# Changes to a minibinder against a ubiquitin-like domain-containing protein

The target is a ubiquitin-like domain-containing protein from Alicyclobacillaceae.

Target sequence: MFVWVRVTFDDRFLCHQGLPVQPEMKGKELLDAITKMWELPGDRAYRVVRVHPSGMKEIELERTLQENGIRDGDPVDLEVA

Starting binder sequence: SEERSFELRAGNKPVLVVIIRYNENGKTRYLIIIFIYDLDTKTLYVLEYYSDKADDKLIEKLIRSALRFADN

All structures and effects on binding are computed, and none has been tested experimentally.

## The binder's fourth strand

Here's what K42A+L47M does to the starting binder, our template: it leaves predicted affinity about the same. Neither version settles into a reliable position on the target, so no contacts explain the result.

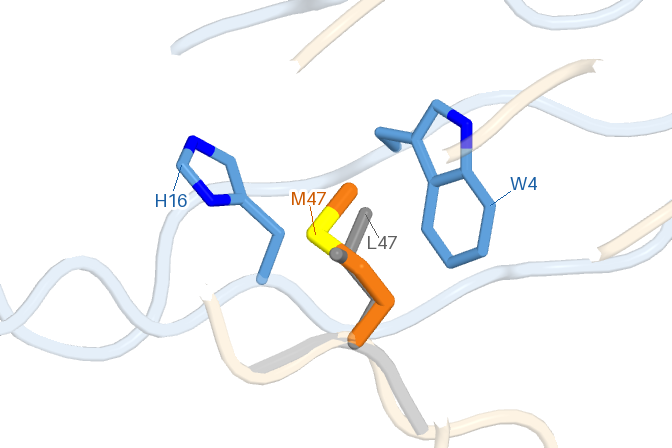
L47M, with the old side chain gray, the new one orange, and target Trp4 and His16 blue. Only one of the repeated predictions is pictured each time, with dashes for its possible hydrogen bonds; the discussion ignores those that don't recur across predictions.

Predicted binding after L44F is about the same. Binder Phe44 rests against target Phe13 and forms backbone hydrogen bonds with target Arg12 and Leu14. This defined placement brings no clear advantage, and the change is not kept.

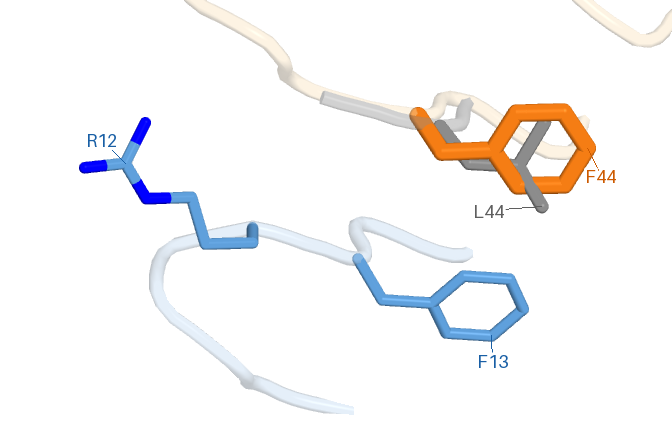
L44F beside target Arg12 and Phe13.

Modeling suggests that, with K42I+L44F+L47K, the binder loses affinity. The mutant effectively moves a positive charge along the strand, but its placement is as uncertain as the template's, leaving the loss unexplained.

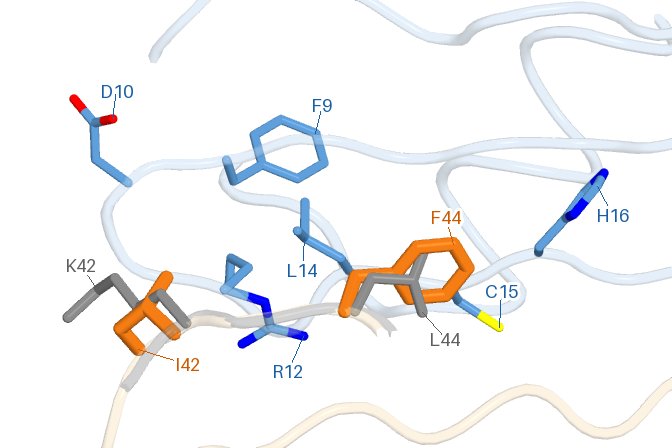
L44F and K42I near target Phe9, Arg12 and Leu14, with the old binder laid onto the new pose.

Given Y45L, the model expects essentially unaltered binding. Binder Leu45, replacing an aromatic ring, only grazes target His16. The starting sequence remains the template.

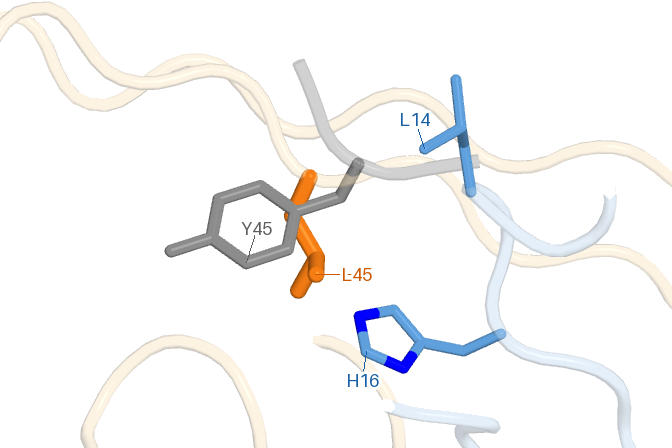
Y45L beside target Leu14 and His16.

The T43L+L47Y pair is predicted to be roughly neutral for binding. Binder Leu43 meets target Arg12, and binder Tyr47 lies against target Trp4 and His16. These contacts bring no clear gain over the template, which stays.

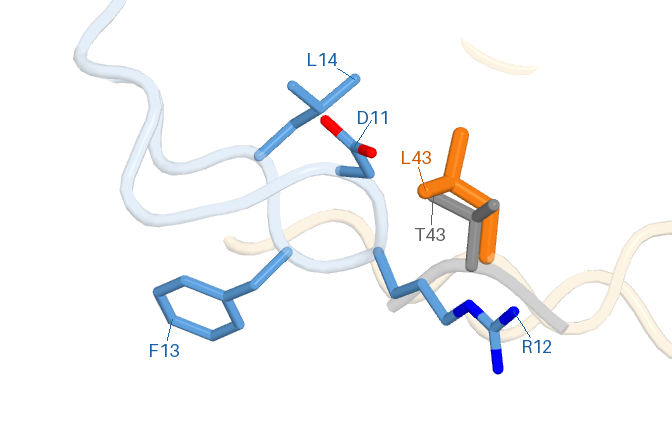
T43L near target Asp11, Arg12, Phe13 and Leu14.

Here's what L44G+L47I+E48Q does: it lowers predicted affinity. Glycine may make the strand too flexible, but neither mutant nor template has dependable contacts to support that idea.

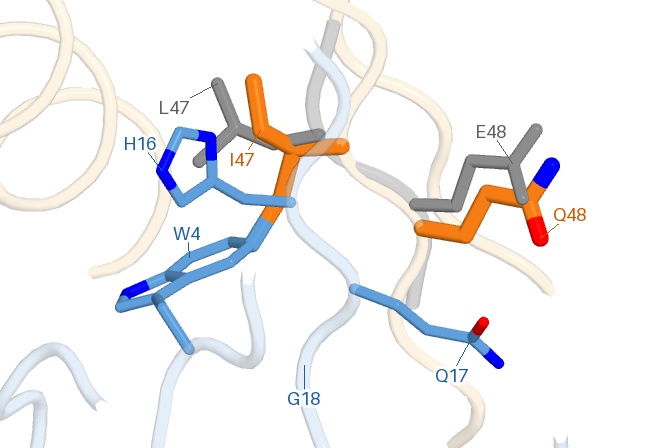
E48Q and L47I beside target Trp4, His16, Gln17 and Gly18.

## The binder's helix and its surroundings

Predicted binding after Y49F+K61G+F69W is weaker. The strand loses a hydroxyl, while the helix gains a glycine and a larger ring. Glycine often destabilizes helices, though with no reliable placement the cause remains open.

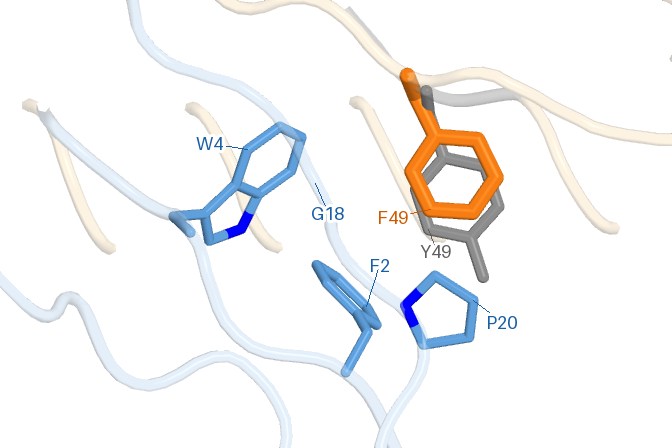
Y49F near target Phe2, Trp4, Gly18 and Pro20.

Modeling suggests that, with F69S, the binder gains affinity. A defined interface appears, in which binder Ser69 sits against target Trp4 and Pro75 and hydrogen-bonds to target His16. In this background, a small polar side chain may let the helix settle more easily than a ring does. This mutant becomes the template.

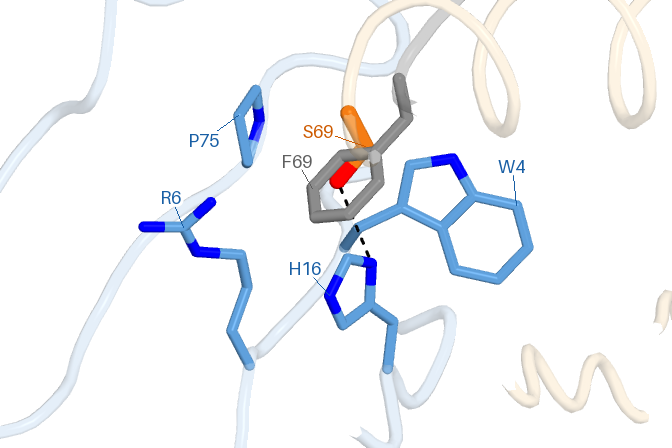
F69S beside target Trp4, Arg6, His16 and Pro75.

Given L47N+S65H+N72Y, the model expects greatly diminished binding. In the template, binder Leu47 contacts target Trp4 and His16, binder Ser65 hydrogen-bonds to that tryptophan, and binder Asn72, at the chain's end, meets target Val51 and Pro53. The mutant has no dependable placement. Lost hydrophobic contact at 47 or crowding at 65 could be responsible.

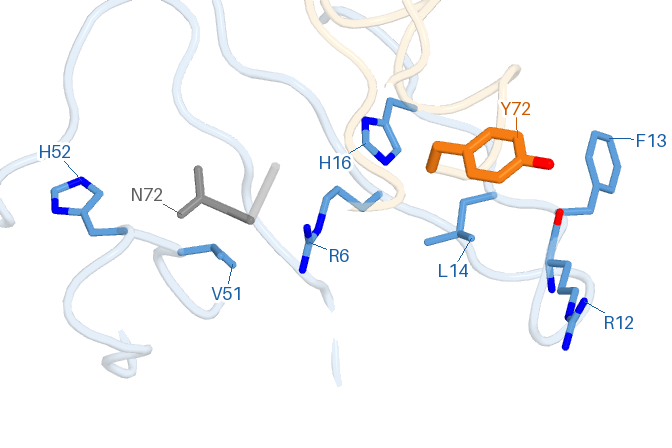
N72Y near target Arg6, Val51 and His52, with the mutant laid onto the template's pose.

The E3R+S69F pair is predicted to hurt binding. Binder Glu3, on the first strand, has no lasting target contact, whereas restoring Phe69 removes the hydroxyl available to target His16. Placement becomes uncertain again. The reversal at 69 is the likelier cause, though it is not isolated here.

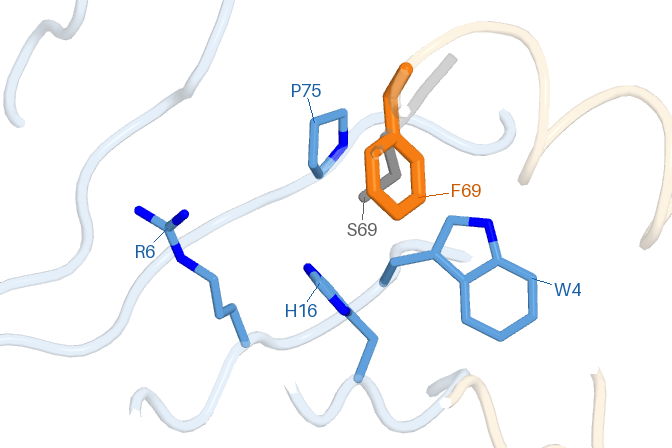
S69F beside target Trp4, Arg6, His16 and Pro75.

## Where strand and helix meet the target

Here's what V46P+R68N does: it raises predicted affinity. In the template, binder Val46 touches target Phe13 and forms backbone hydrogen bonds with target Leu14 and His16. Pro46, which lacks a backbone NH, only brushes His16. Binder Arg68 bonds to the backbone of target Asp72 and Gly73 and forms a salt bridge with Asp74, whereas Asn68 merely skims target Pro53 and Pro75.

Binder Thr43 and Leu44 also let go of target Arg12 and Phe13. These losses do not explain the gain, but they suggest that this end of the strand pairing is dispensable. Both changes enter the template.

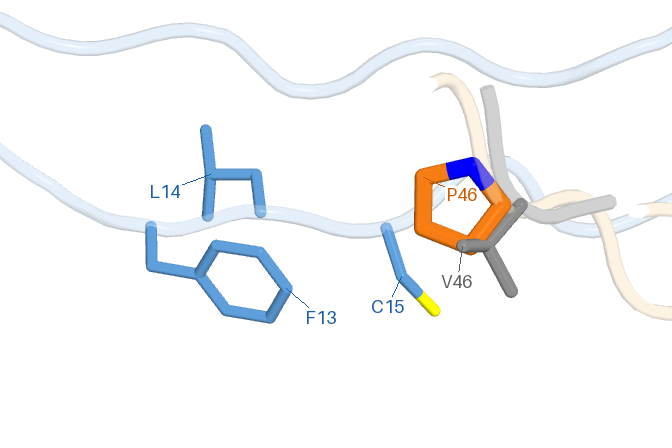
V46P beside target Phe13, Leu14 and Cys15.

Predicted binding after E3R+K61E+N72Q is much weaker. Binder Lys61 in the template touches target Phe2 and forms a salt bridge with target Asp72, while binder Asn72 contacts target Arg6 and Pro53. The mutant cannot be placed reliably. Glutamate might repel target Asp72, but the other changes may contribute.

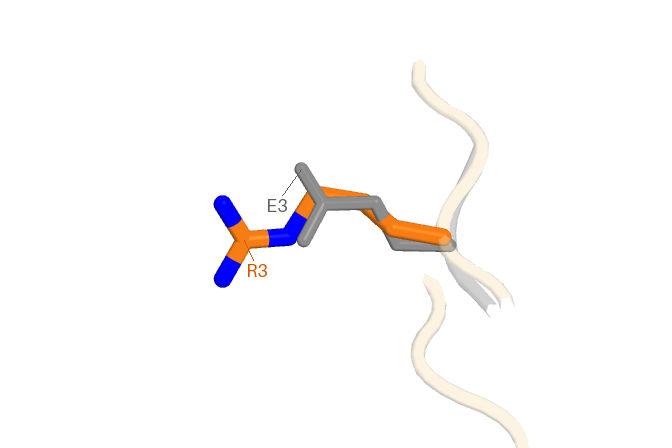
E3R, with the mutant laid onto the template's pose and no target residue close enough to draw.

Modeling suggests that, with P46T+S65F, the binder loses much of its affinity. Binder Pro46 makes little contact, but Ser65 hydrogen-bonds to target Trp4 and fits against target Gly73. A phenyl ring has no hydroxyl and may be too large there, which could explain why the interface is no longer defined.

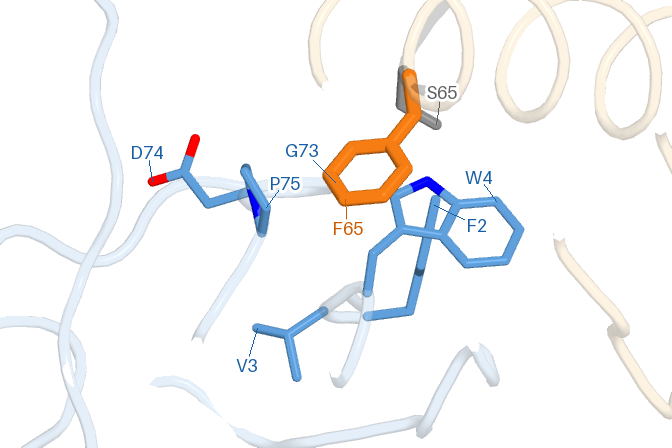
S65F near target Phe2, Trp4 and Gly73, with the mutant laid onto the template's pose.

Given E48V+Y50F+S69F, the model expects greatly improved binding. Binder Val48 keeps the backbone hydrogen bonds to target His16 and Gly18 and adds contact with target Gln17, which binder Phe50 touches as Tyr50 does. Binder Phe69 gives up a backbone hydrogen bond to target Arg6 and lies against target His16 as well as Trp4 and Pro75.

Elsewhere, binder Pro46, Tyr49 and Ser65 gain close contact with target Cys15, Pro20 and Trp4, respectively. Binder Lys61 loses its salt bridge and its hold on target Phe2, and Ser65 no longer nestles against target Gly73. Valine's preference for strands may help, and the altered surroundings may now accommodate Phe69, but no single change can take the credit. All three enter the template.

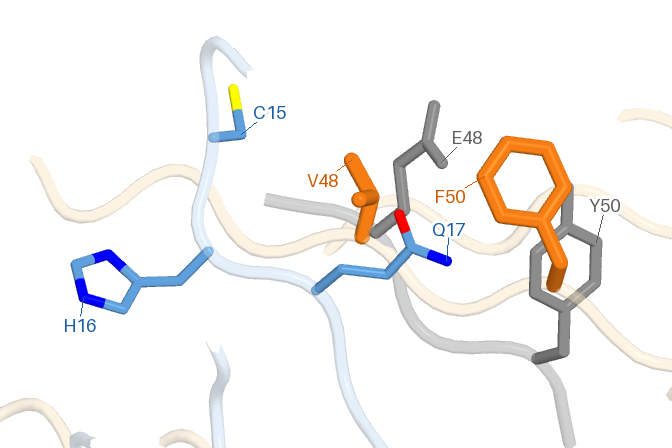
E48V and Y50F beside target Cys15, His16 and Gln17.

## Around target Phe2 and Trp4

The Y49V change is predicted to hurt binding. Binder Tyr49 spans target Phe2, Gly18 and Pro20, while valine reaches only Trp4. Binder Ser65 gains a backbone hydrogen bond to Trp4, but binder Leu62 and Asn72 lose target Trp4 and Pro75, respectively. Valine seems too short to cover this surface, and tyrosine stays.

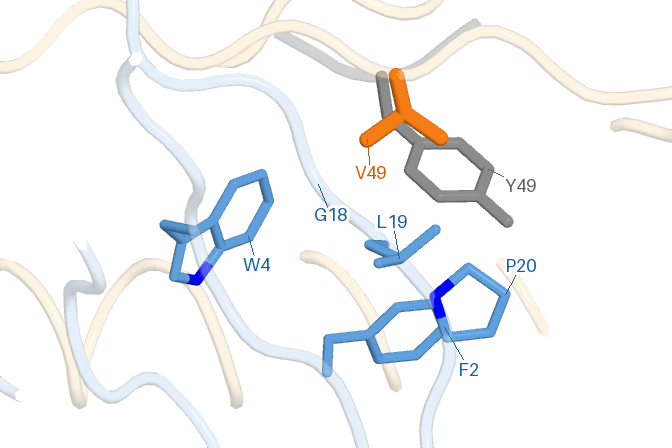
Y49V among target Phe2, Trp4, Gly18 and Pro20.

Here's what L47V+Y49F does: it sharply lowers predicted affinity. Binder Phe49 keeps the tyrosine's partners, but Val47 retains only target Trp4 and loses His16. Binder Leu62 also leaves Trp4, and the Ser65 side chain loses its hydrogen bonds to target Trp4 and Gly73. New contacts, from binder Lys61 to target Phe2 and from binder Ala66 and the Ser65 backbone to Trp4, suggest that the helix shifts, apparently to a poorer fit.

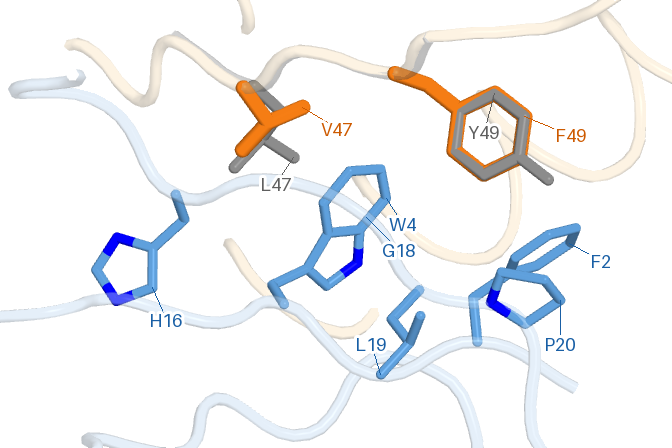
Y49F and L47V near target Phe2, Trp4, His16 and Pro20.

Predicted binding after K61E is about the same. Lysine and glutamate alike only graze target Phe2. With the earlier salt bridge already absent, charge here seems to matter little, and the template keeps Lys61.

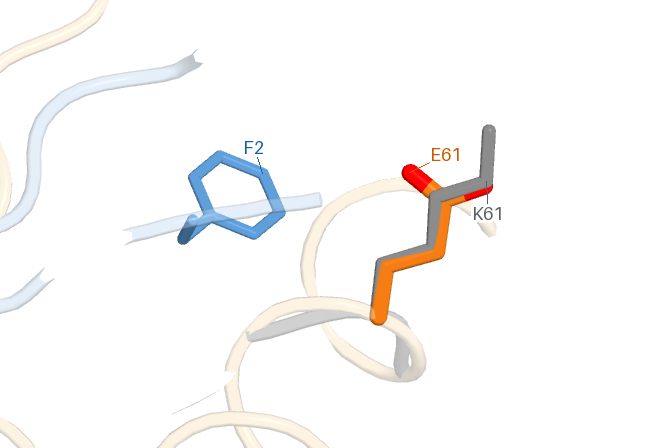
K61E beside target Phe2.

Modeling suggests that, with Y49L+S65V+F69L, the binder loses a great deal of affinity. The changes remove the rings that cover target Phe2, Pro20, Trp4 and Pro75, along with the serine hydroxyl that bonds to target Trp4, Asp72 and Gly73. No reliable placement remains, and any of these losses could contribute.

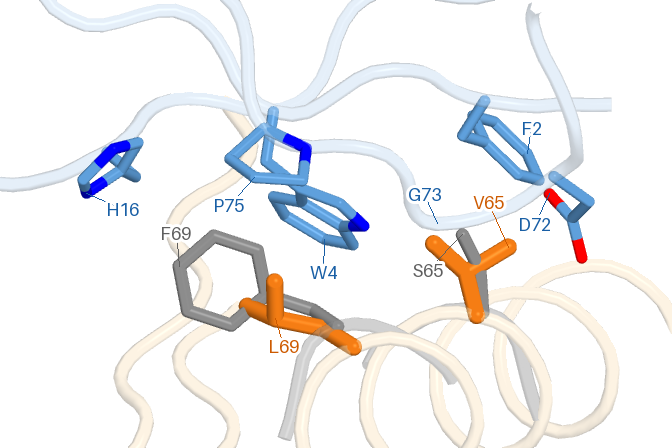
F69L and S65V near target Trp4, His16, Asp72 and Pro75, with the mutant laid onto the template's pose.

## The whole interface

The best design carries V46P+E48V+Y50F+R68N, with position 69 back at its original phenylalanine. It has a confidently modeled interface and is predicted to bind far better than the start.

Final binder sequence: SEERSFELRAGNKPVLVVIIRYNENGKTRYLIIIFIYDLDTKTLYPLVYFSDKADDKLIEKLIRSALNFADN

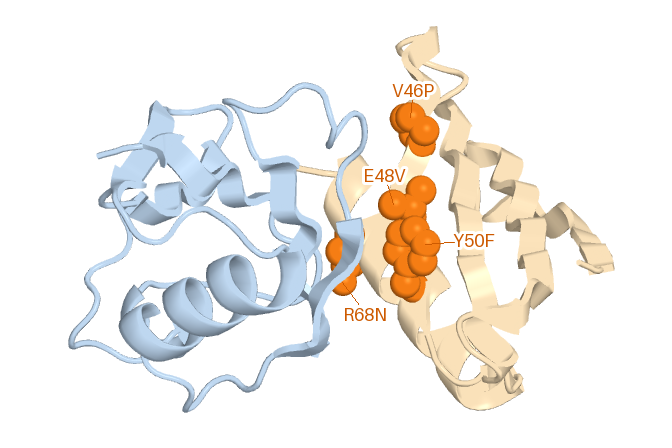
The final complex, with the target pale blue, the binder pale orange, and side chains that differ from the start as orange spheres.

The predictions favor a binder strand that pairs with the backbone of target His16 and Gly18 through position 48 and presents hydrophobic side chains around that pairing. Binder Pro46 meets target Cys15, Leu47 covers target Trp4 and His16, and Val48 and Phe50 meet target Gln17. A broad ring at 49, tyrosine here, spans target Phe2, Gly18 and Pro20.

On the helix, they favor hydrophobic Leu62 and a small, hydrogen-bonding Ser65 against target Phe2 and Trp4, with polar Asn68 bonding to target Asp72. Binder position 69 depends on context: serine is preferred in the starting background, while phenylalanine covers target Trp4, His16 and Pro75 in the final one.

The predictions argue against shrinking binder Tyr49 to valine. Replacing Ser65, putting a polar aliphatic or beta-branched side chain at 47, and introducing glycine into the strand or helix also look unfavorable, although that evidence comes only from combined changes.